# A minibinder interface with bacterial aspartate racemase

The target is a bacterial aspartate racemase, or possibly one domain of it.

Target sequence: MPAVACIMHCVADAITSATPLPLLHIADATADALIAAGVTRVGLLGTRFTMEQPFYRERLAARGLQVLVPPADARAQLHRVIYDELCQGIIRPESRGYFRQVMADLGQHGAQAIILGCTEISLLVDISDAQLPLFDTTALHAEAAAHASVRD

Starting binder sequence: SKRMRRIMAVMKLQMKRAEKIFLKKYEELKKKSPGDKKKREEKRKEKLLQKLLQEMMRMYIAAFA

Structure prediction before any mutation:
Amino acid sequence: MPAVACIMHCVADAITSATPLPLLHIADATADALIAAGVTRVGLLGTRFTMEQPFYRERLAARGLQVLVPPADARAQLHRVIYDELCQGIIRPESRGYFRQVMADLGQHGAQAIILGCTEISLLVDISDAQLPLFDTTALHAEAAAHASVRD
Amino acid sequence: SKRMRRIMAVMKLQMKRAEKIFLKKYEELKKKSPGDKKKREEKRKEKLLQKLLQEMMRMYIAAFA
């Protein structure tokens, strides 16, 4: 069966289940990687919902991380770029420049690393744009699951 | 709706990328630790891949809803 069709079925099952899964929450996988890298202050980029949702940020804060997000106007623009450009396969140098400026501003406010809360951001920017380490939540979550799959 | 379709398309792309990353890392880890075998490890791999994709979908839906 295609993985996508199987996943849709699995989401329905997870919604009706009360039993927590043994794999770490996506925020915990990211927190583990940041702590291992010696990071205590981290910038967060993503959709507006990701950057503003208290659940995600509070989970990271409970792990001892200070989470910095861009100002409201910047959050709205990043959101538009993700949905109107990146999710449609459109890569614009102007948008790369904007993301670069936002990441630089976060660094000036004390961020030691940047969380990419939406993996499509990796289509637009890389380490040379940020001059800070980049932590892709999707990749970290998938890698944590792979580690769990080979451990006993 | 048109907005929902865009969100589902993004979710599908994210999940395909996560699956690719998982499988790549799994193969790297298997090479480093060439233990035994076979059926049990493959079943555990599939279970954890499914769990990964379920958690991504839950977080995506929660982020949108």
């Amino acid at each position: 069966m295609p993985a996508v069709a199987c996943i849709m079925h699995c989401v329905a099952d997870a919604i009706t289940s009360a039993t927590p899964l043994p794999l770490l929450h996506i925020a915990d996988a990211t927190a583990d990687a940041l702590i291992a890298a010696g990071v205590t202050r981290v910038g967060l980029l993503g959709t507006r919902f990701t950057m503003e949702q208290p659940f995600y940020r509070e989970r990271l804060a409970a792990r001892g991380l200070q989470v910095l997000v861009p100002p409201a106007d910047a959050r709205a623009q990043l959101h538009r770029v993700i949905y109107d450009e990146l999710c449609q396969g459109i890569i614009r140098p102007e948008s790369r420049g904007y993301f670069r400026q936002v990441m630089a501003d976060l660094g000036q406010h004390g961020a030691q690393a940047i969380i990419l809360g939406c993996t499509e951001i990796s289509l637009l920017v890389d380490i040379s744009d940020a001059q800070l380490p980049l932590f892709d939540t999707t990749a970290l979550h998938a890698e944590a699951a792979a580690h769990a799959s080979v451990r006993d | 709706s048109k907005r929902m379709r865009r969100i589902m398309a993004v979710m599908k792309l994210q999940m395909k990328r996560a699956e690719k990353i998982f499988l790549k890392k799994y193969e790297e880890l298997k090479k480093k630790s060439p233990g035994d075998k076979k059926k049990r490890e493959e079943k555990r791999k599939e279970k954890l891949l499914q769990k990964l994709l379920q958690e991504m979908m839950r977080m995506y839906i929660a982020a949108f809803a």

However plausible they look, the structures and binding effects described here are computed predictions, not measurements.

## Binder helix 1 and the middle of helix 2

The first mutant has Q to N at position 14, in binder helix 1. The glutamine rests against target T119 and hydrogen-bonds to its backbone and to target T138. This mutant should bind just as the starting design does. Asparagine keeps those contacts and adds a hydrogen bond to target E120, so the shorter amide seems to do much the same job. Q14 stays.

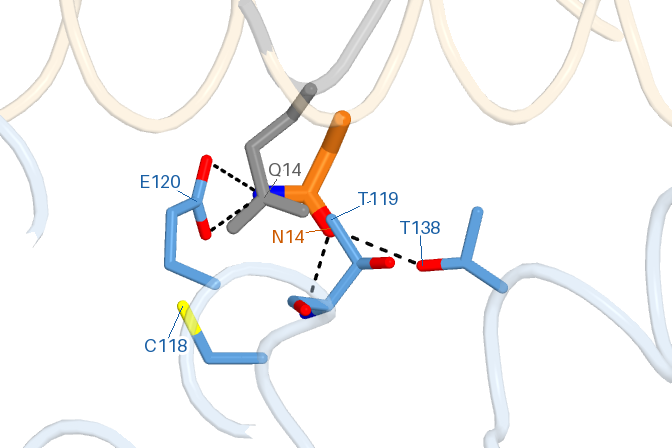
Q to N at position 14, with the old side chain gray, the new one orange, and target C118, T119, E120 and T138 blue. Only one of the repeated predictions is pictured each time, with dashes for its possible hydrogen bonds; only those that persist from model to model count as bonds in the text.

Next is K to R at position 25, where the lysine lies across target E143, A146 and H147. Interaction with the target is predicted to be unaffected. Arginine still touches A146 and now hydrogen-bonds to H147, but leaves E143. That looks like an even trade between long, basic side chains, and K25 is kept.

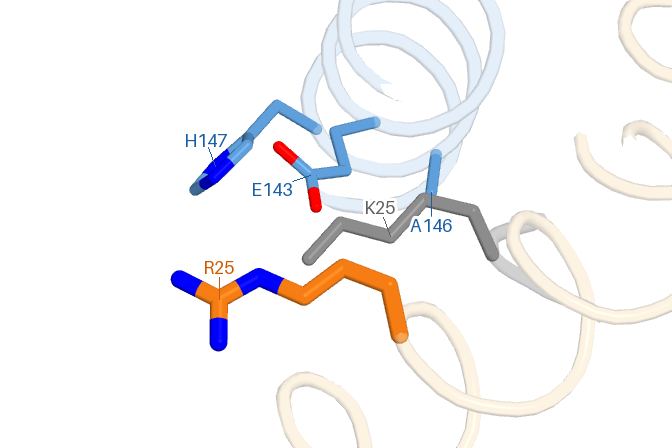
K to R at position 25, beside target E143, A146 and H147.

A double mutant combines K to M at position 25 with L to E at position 52. The lysine covers the patch just described, while the leucine, in helix 2, sits against target H141 and A142. Computed binding is far weaker, and the pair is dropped. The binder cannot be placed reliably, so there are no new contacts to inspect. Burying a carboxylate in place of leucine is a plausible cost, but the methionine may share the blame.

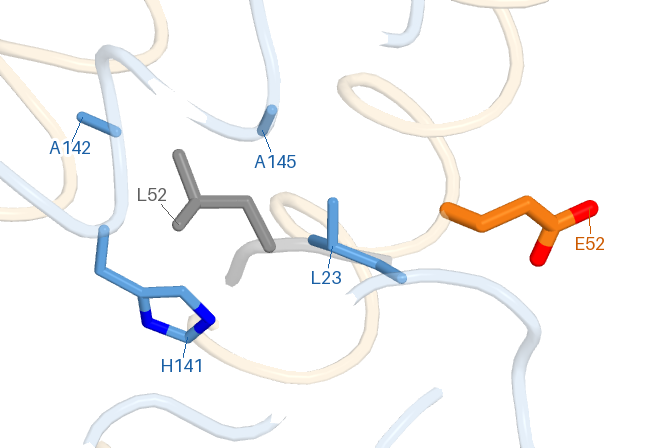
L to E at position 52, laid onto the earlier design's pose, with target L23, H141, A142 and A145.

R to K at position 6 replaces an arginine that hydrogen-bonds to the backbone of target Y83 and forms a salt bridge with target D84. Predicted binding holds steady. Lysine only grazes target Q88, and binder Q14 loses its bond to the target T119 backbone. Perhaps these polar links are worth little because water competes for them. The starting design remains the best so far.

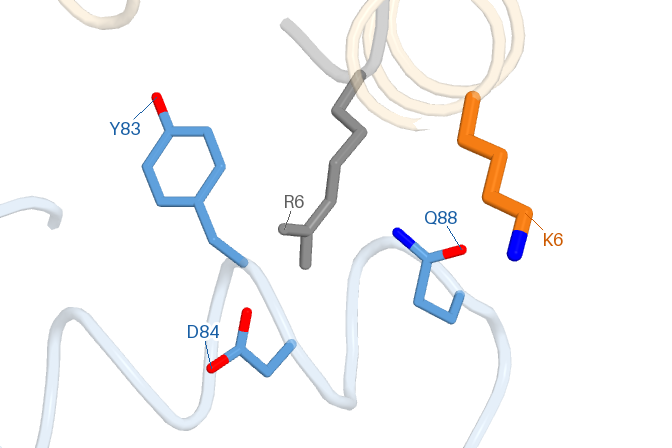
R to K at position 6, near target Y83, D84 and Q88.

## The target's alanine-rich helix and the T119 patch

In helix 2, L to Y at position 48 replaces a leucine lying against target A148 and S149. This mutant should bind more avidly, and it becomes the best design so far. Tyrosine touches the same residues, but the binder shifts, bringing its M59 onto target L23 and its A62 onto target I15. A broad ring may cover these small side chains better than leucine does, though the repositioning could also contribute.

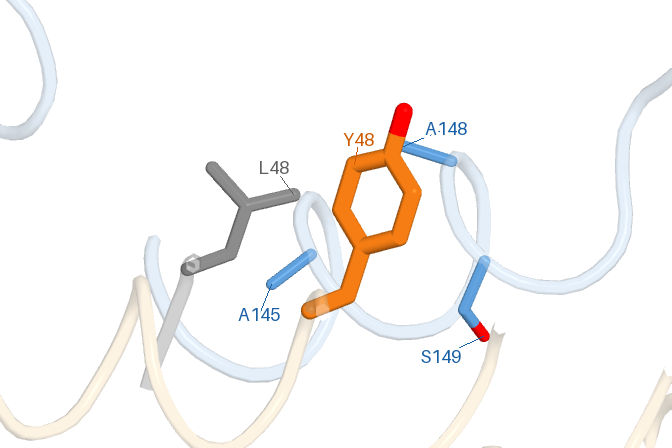
L to Y at position 48, against target A145, A148 and S149.

With Y48 in place, I to M at position 21 comes together with L to M at position 29. The isoleucine contacts target A139, A142 and E143, and the leucine target A146, H147 and V150. Interaction is predicted to be disfavoured, so neither is kept. Binder M21 meets target T138 and A139, while M29 lets go of target A146. Other contacts rearrange: binder R17 gains a salt bridge to target E120, for instance, and binder E55 loses its bond to target H141. Branched side chains may fit this shallow surface better than flexible methionines, although the two effects cannot be separated.

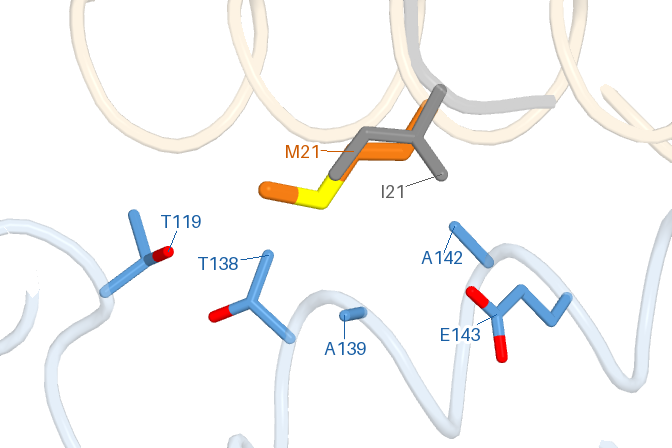
I to M at position 21, with target T138, A139, A142 and E143.

Q to F at position 14 puts a ring where glutamine leans on target T119. Computed binding is unaltered. Phenylalanine settles against target C118 and E120, and the binder moves, its A62 leaving target I15. New packing apparently offsets what is lost, suggesting that an amide is not essential here. Q14 is retained.

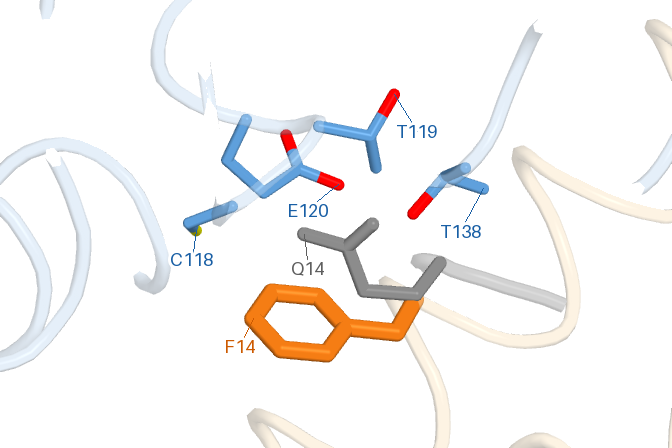
Q to F at position 14, among target C118, T119, E120 and T138.

E to L at position 41 changes a helix 2 glutamate that has no lasting contact with the target. Predicted binding improves greatly, and L41 joins Y48 in the best design so far. Leucine reaches target V150, which binder Y26 and L29 also touch. Enclosing that valine in a hydrophobic cluster probably outweighs the contacts that binder M56, M59 and A62 give up farther along the helix.

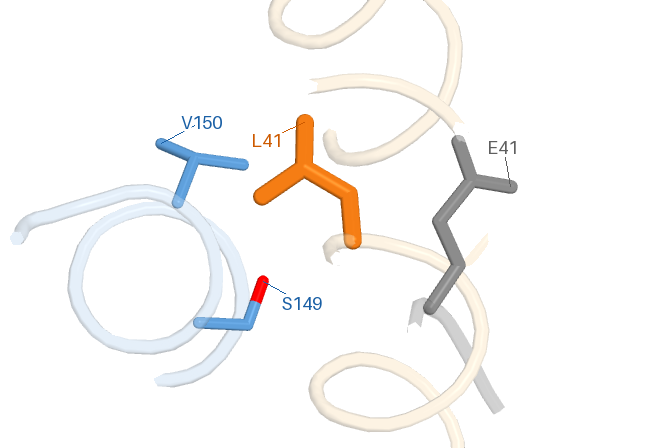
E to L at position 41, next to target S149 and V150.

The next replacement is L to P at position 52, the leucine resting on target H141 and A142. The binder's modelled hold becomes far looser, and L52 stays. Proline makes no persistent contact, the pose changes, and binder E55 loses its hydrogen bond to target H141. Lacking a backbone amide hydrogen, proline probably distorts helix 2 as well as removing the leucine's packing.

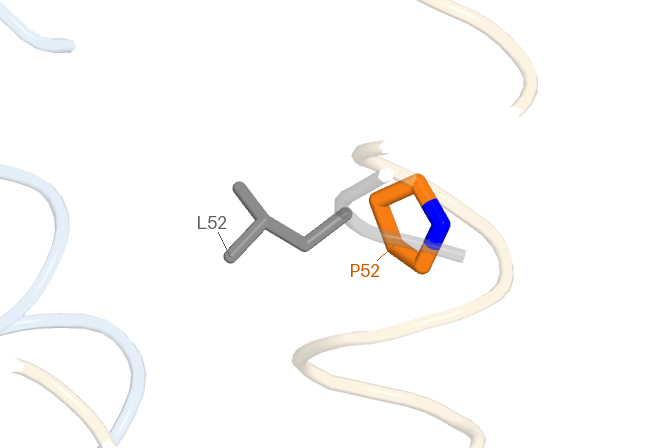
L to P at position 52, with the old binder laid onto the new pose.

Y to L at position 48 returns the residue over target A148 and S149 to its starting identity. This mutant should bind less avidly than the best design so far. Leucine touches the same pair, while a salt bridge between binder R40 and target D152 disappears. The ring is thus preferred with or without binder L41, plausibly for its larger surface, and it is kept.

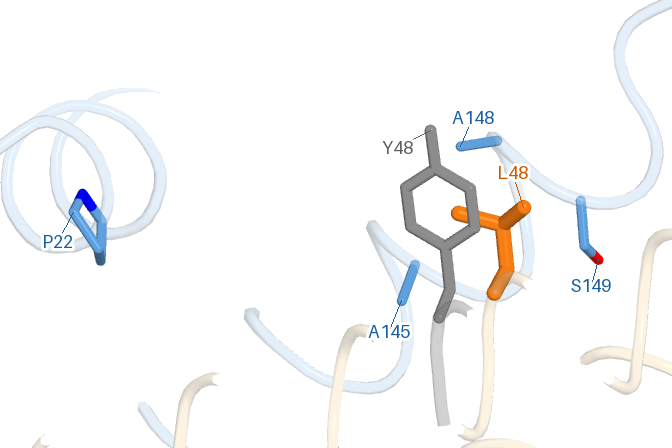
Y to L at position 48, with target P22, A145, A148 and S149.

## Polar contacts and the centre of the interface

Q to K at position 14 replaces a glutamine that, in the current design, rests on target T119 and hydrogen-bonds to it and to target S122. Interaction is expected to be disfavoured. Lysine exchanges those contacts for packing and a salt bridge with target E120. Since asparagine and phenylalanine are both tolerated, the likely trouble is the charge, which is costly to remove from water and sits a turn from binder R17. Q14 stays.

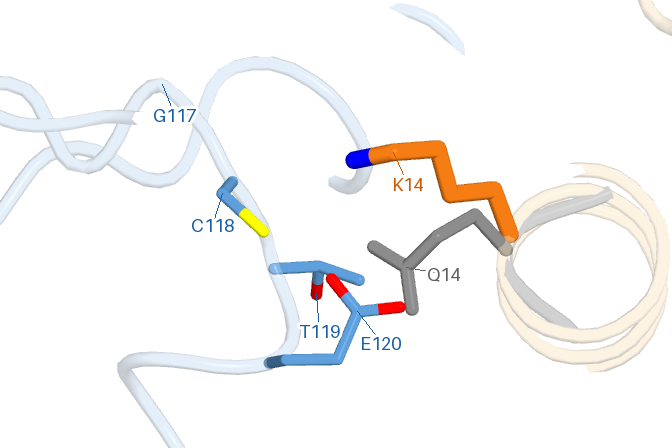
Q to K at position 14, with the old binder laid onto the new pose beside target G117, C118, T119 and E120.

Another mutant pairs L to E at position 41 with R to M at position 44. The leucine touches target V150, and the arginine lies on target S149 while hydrogen-bonding to the backbone of target A148, S149 and R151. Computed binding is far weaker, and the pair is set aside. Glutamate finds no stable partner, and methionine only rests on target D152. Undoing the large gain at position 41 could explain this, so the arginine's own worth remains unclear from this mutant.

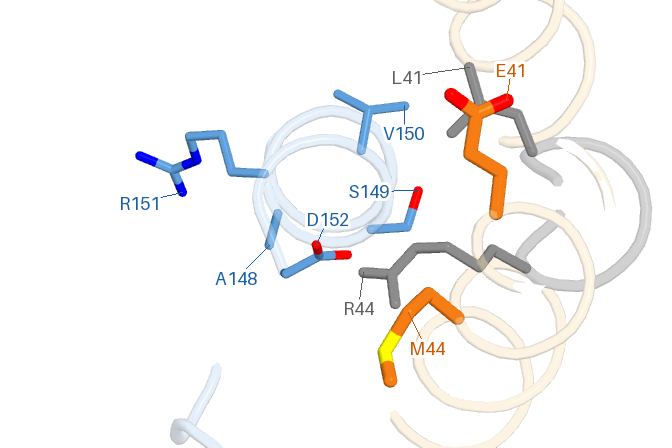
L to E at position 41 and R to M at position 44, along target A148 through D152.

A to Y at position 18 enlarges a helix 1 residue that just brushes target T138 and A142. Predicted binding holds steady. Tyrosine lies against both and against target H141, to which it also hydrogen-bonds. The binder shifts and gains some contacts elsewhere, but its L52 comes off H141 and A142. The ring seems largely to take over surface that the leucine already covers, and A18 remains.

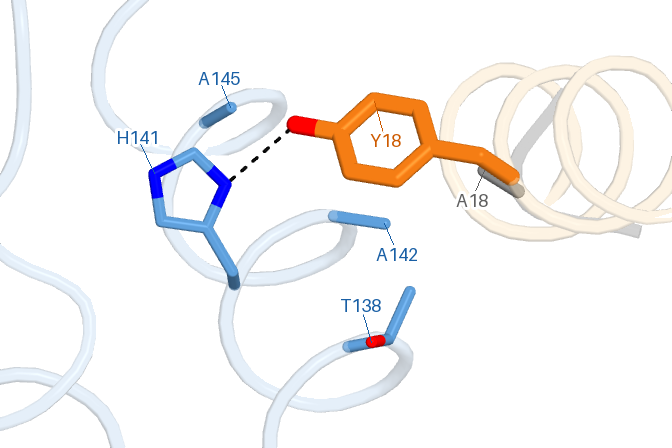
A to Y at position 18, facing target T138, H141, A142 and A145.

## The binder's loop and the flank of helix 2

K to E at position 2 arrives with S to Y at position 33, in the loop between the helices. Neither original residue contacts the target consistently. The modelled hold is tighter, and both replacements enter the best design so far. Binder E2 still has no steady partner, whereas Y33 lies on target V150 and hydrogen-bonds to its backbone. Binder I7 also gains contact with target C87, and binder F64 with target E120. Extra cover for V150 is an attractive explanation, but neither replacement is tested alone.

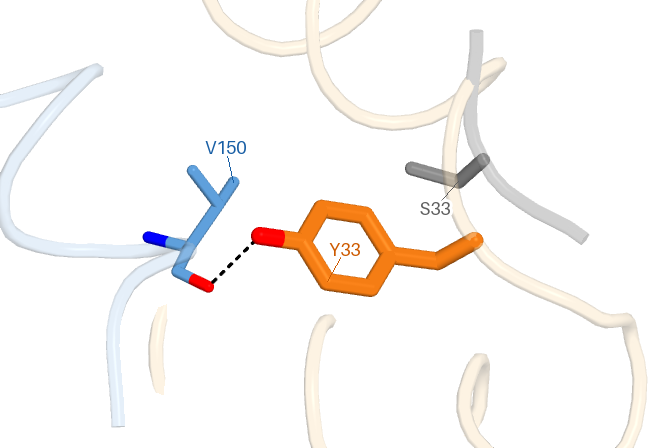
S to Y at position 33, beside target V150.

K to W at position 47 changes a helix 2 lysine with no regular partner on the target. This mutant should bind far less avidly than the best design so far, and it is dropped. No dependable arrangement of the complex emerges, so contacts cannot explain the loss. The bulky indole might obstruct the seating of helix 2.

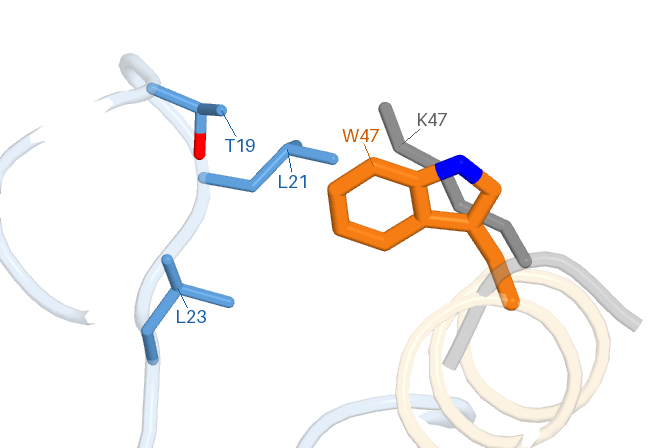
K to W at position 47, laid onto the earlier design's pose, near target T19, L21 and L23.

R to M at position 44 now comes alone, replacing the arginine bonded to the backbone of target A148, S149 and R151. Interaction is predicted to be unaffected, and R44 stays. Methionine lies against target S149 and D152, apparently making up for the hydrogen bonds. This points to the loss of binder L41 as the main cost in the earlier double mutant.

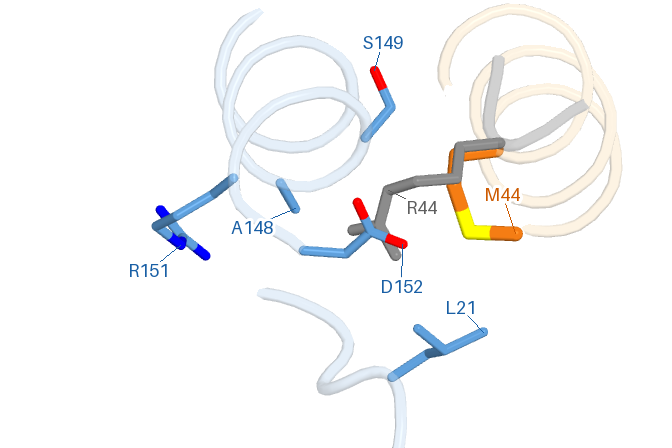
R to M at position 44, with target A148, S149, R151 and D152.

E to V at position 55 replaces a glutamate that hydrogen-bonds to target H141. Computed binding is unaltered. Valine touches target I15 and H141, and binder M56 regains target T138. Nonpolar contact seems to balance the lost bond, and E55 is retained.

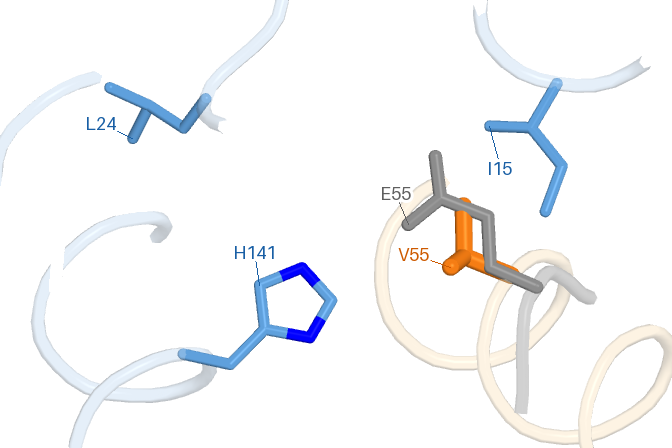
E to V at position 55, near target I15, L24 and H141.

## The interface as a whole

The best design overall carries K to E at position 2, S to Y at position 33, E to L at position 41 and L to Y at position 48. It is predicted to bind far better than the start, and its interface is modelled with confidence.

Final binder sequence: SERMRRIMAVMKLQMKRAEKIFLKKYEELKKKYPGDKKKRLEKRKEKYLQKLLQEMMRMYIAAFA

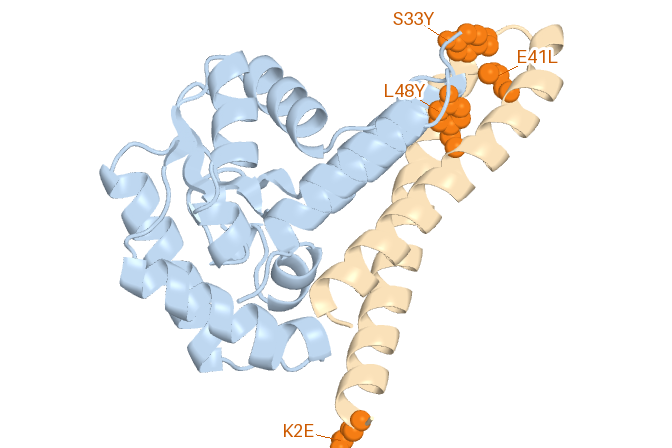
The final complex, with the target pale blue, the binder pale orange and side chains that differ from the start as orange spheres.

The predictions favour hydrophobic cover along the target helix from T138 to V150. The clearest preferences are leucine at binder position 41, against target V150, and tyrosine at 48, over target A148 and S149. Binder Y33 is favoured in company with E2. Branched aliphatic residues appear to suit binder positions 21, 29 and 52, though that evidence comes from double mutants and a proline.

Polar contacts look more negotiable. Binder positions 6, 25, 44 and 55 each accept an alternative without predicted gain, and position 14 takes a neutral amide or a phenyl ring. The predictions argue against lysine at 14, glutamate at 41, tryptophan at 47 and proline at 52, and against pairing M21 with M29 or M25 with E52. Above all, they favour intact binder helices that fit closely around the target's small, mostly nonpolar side chains.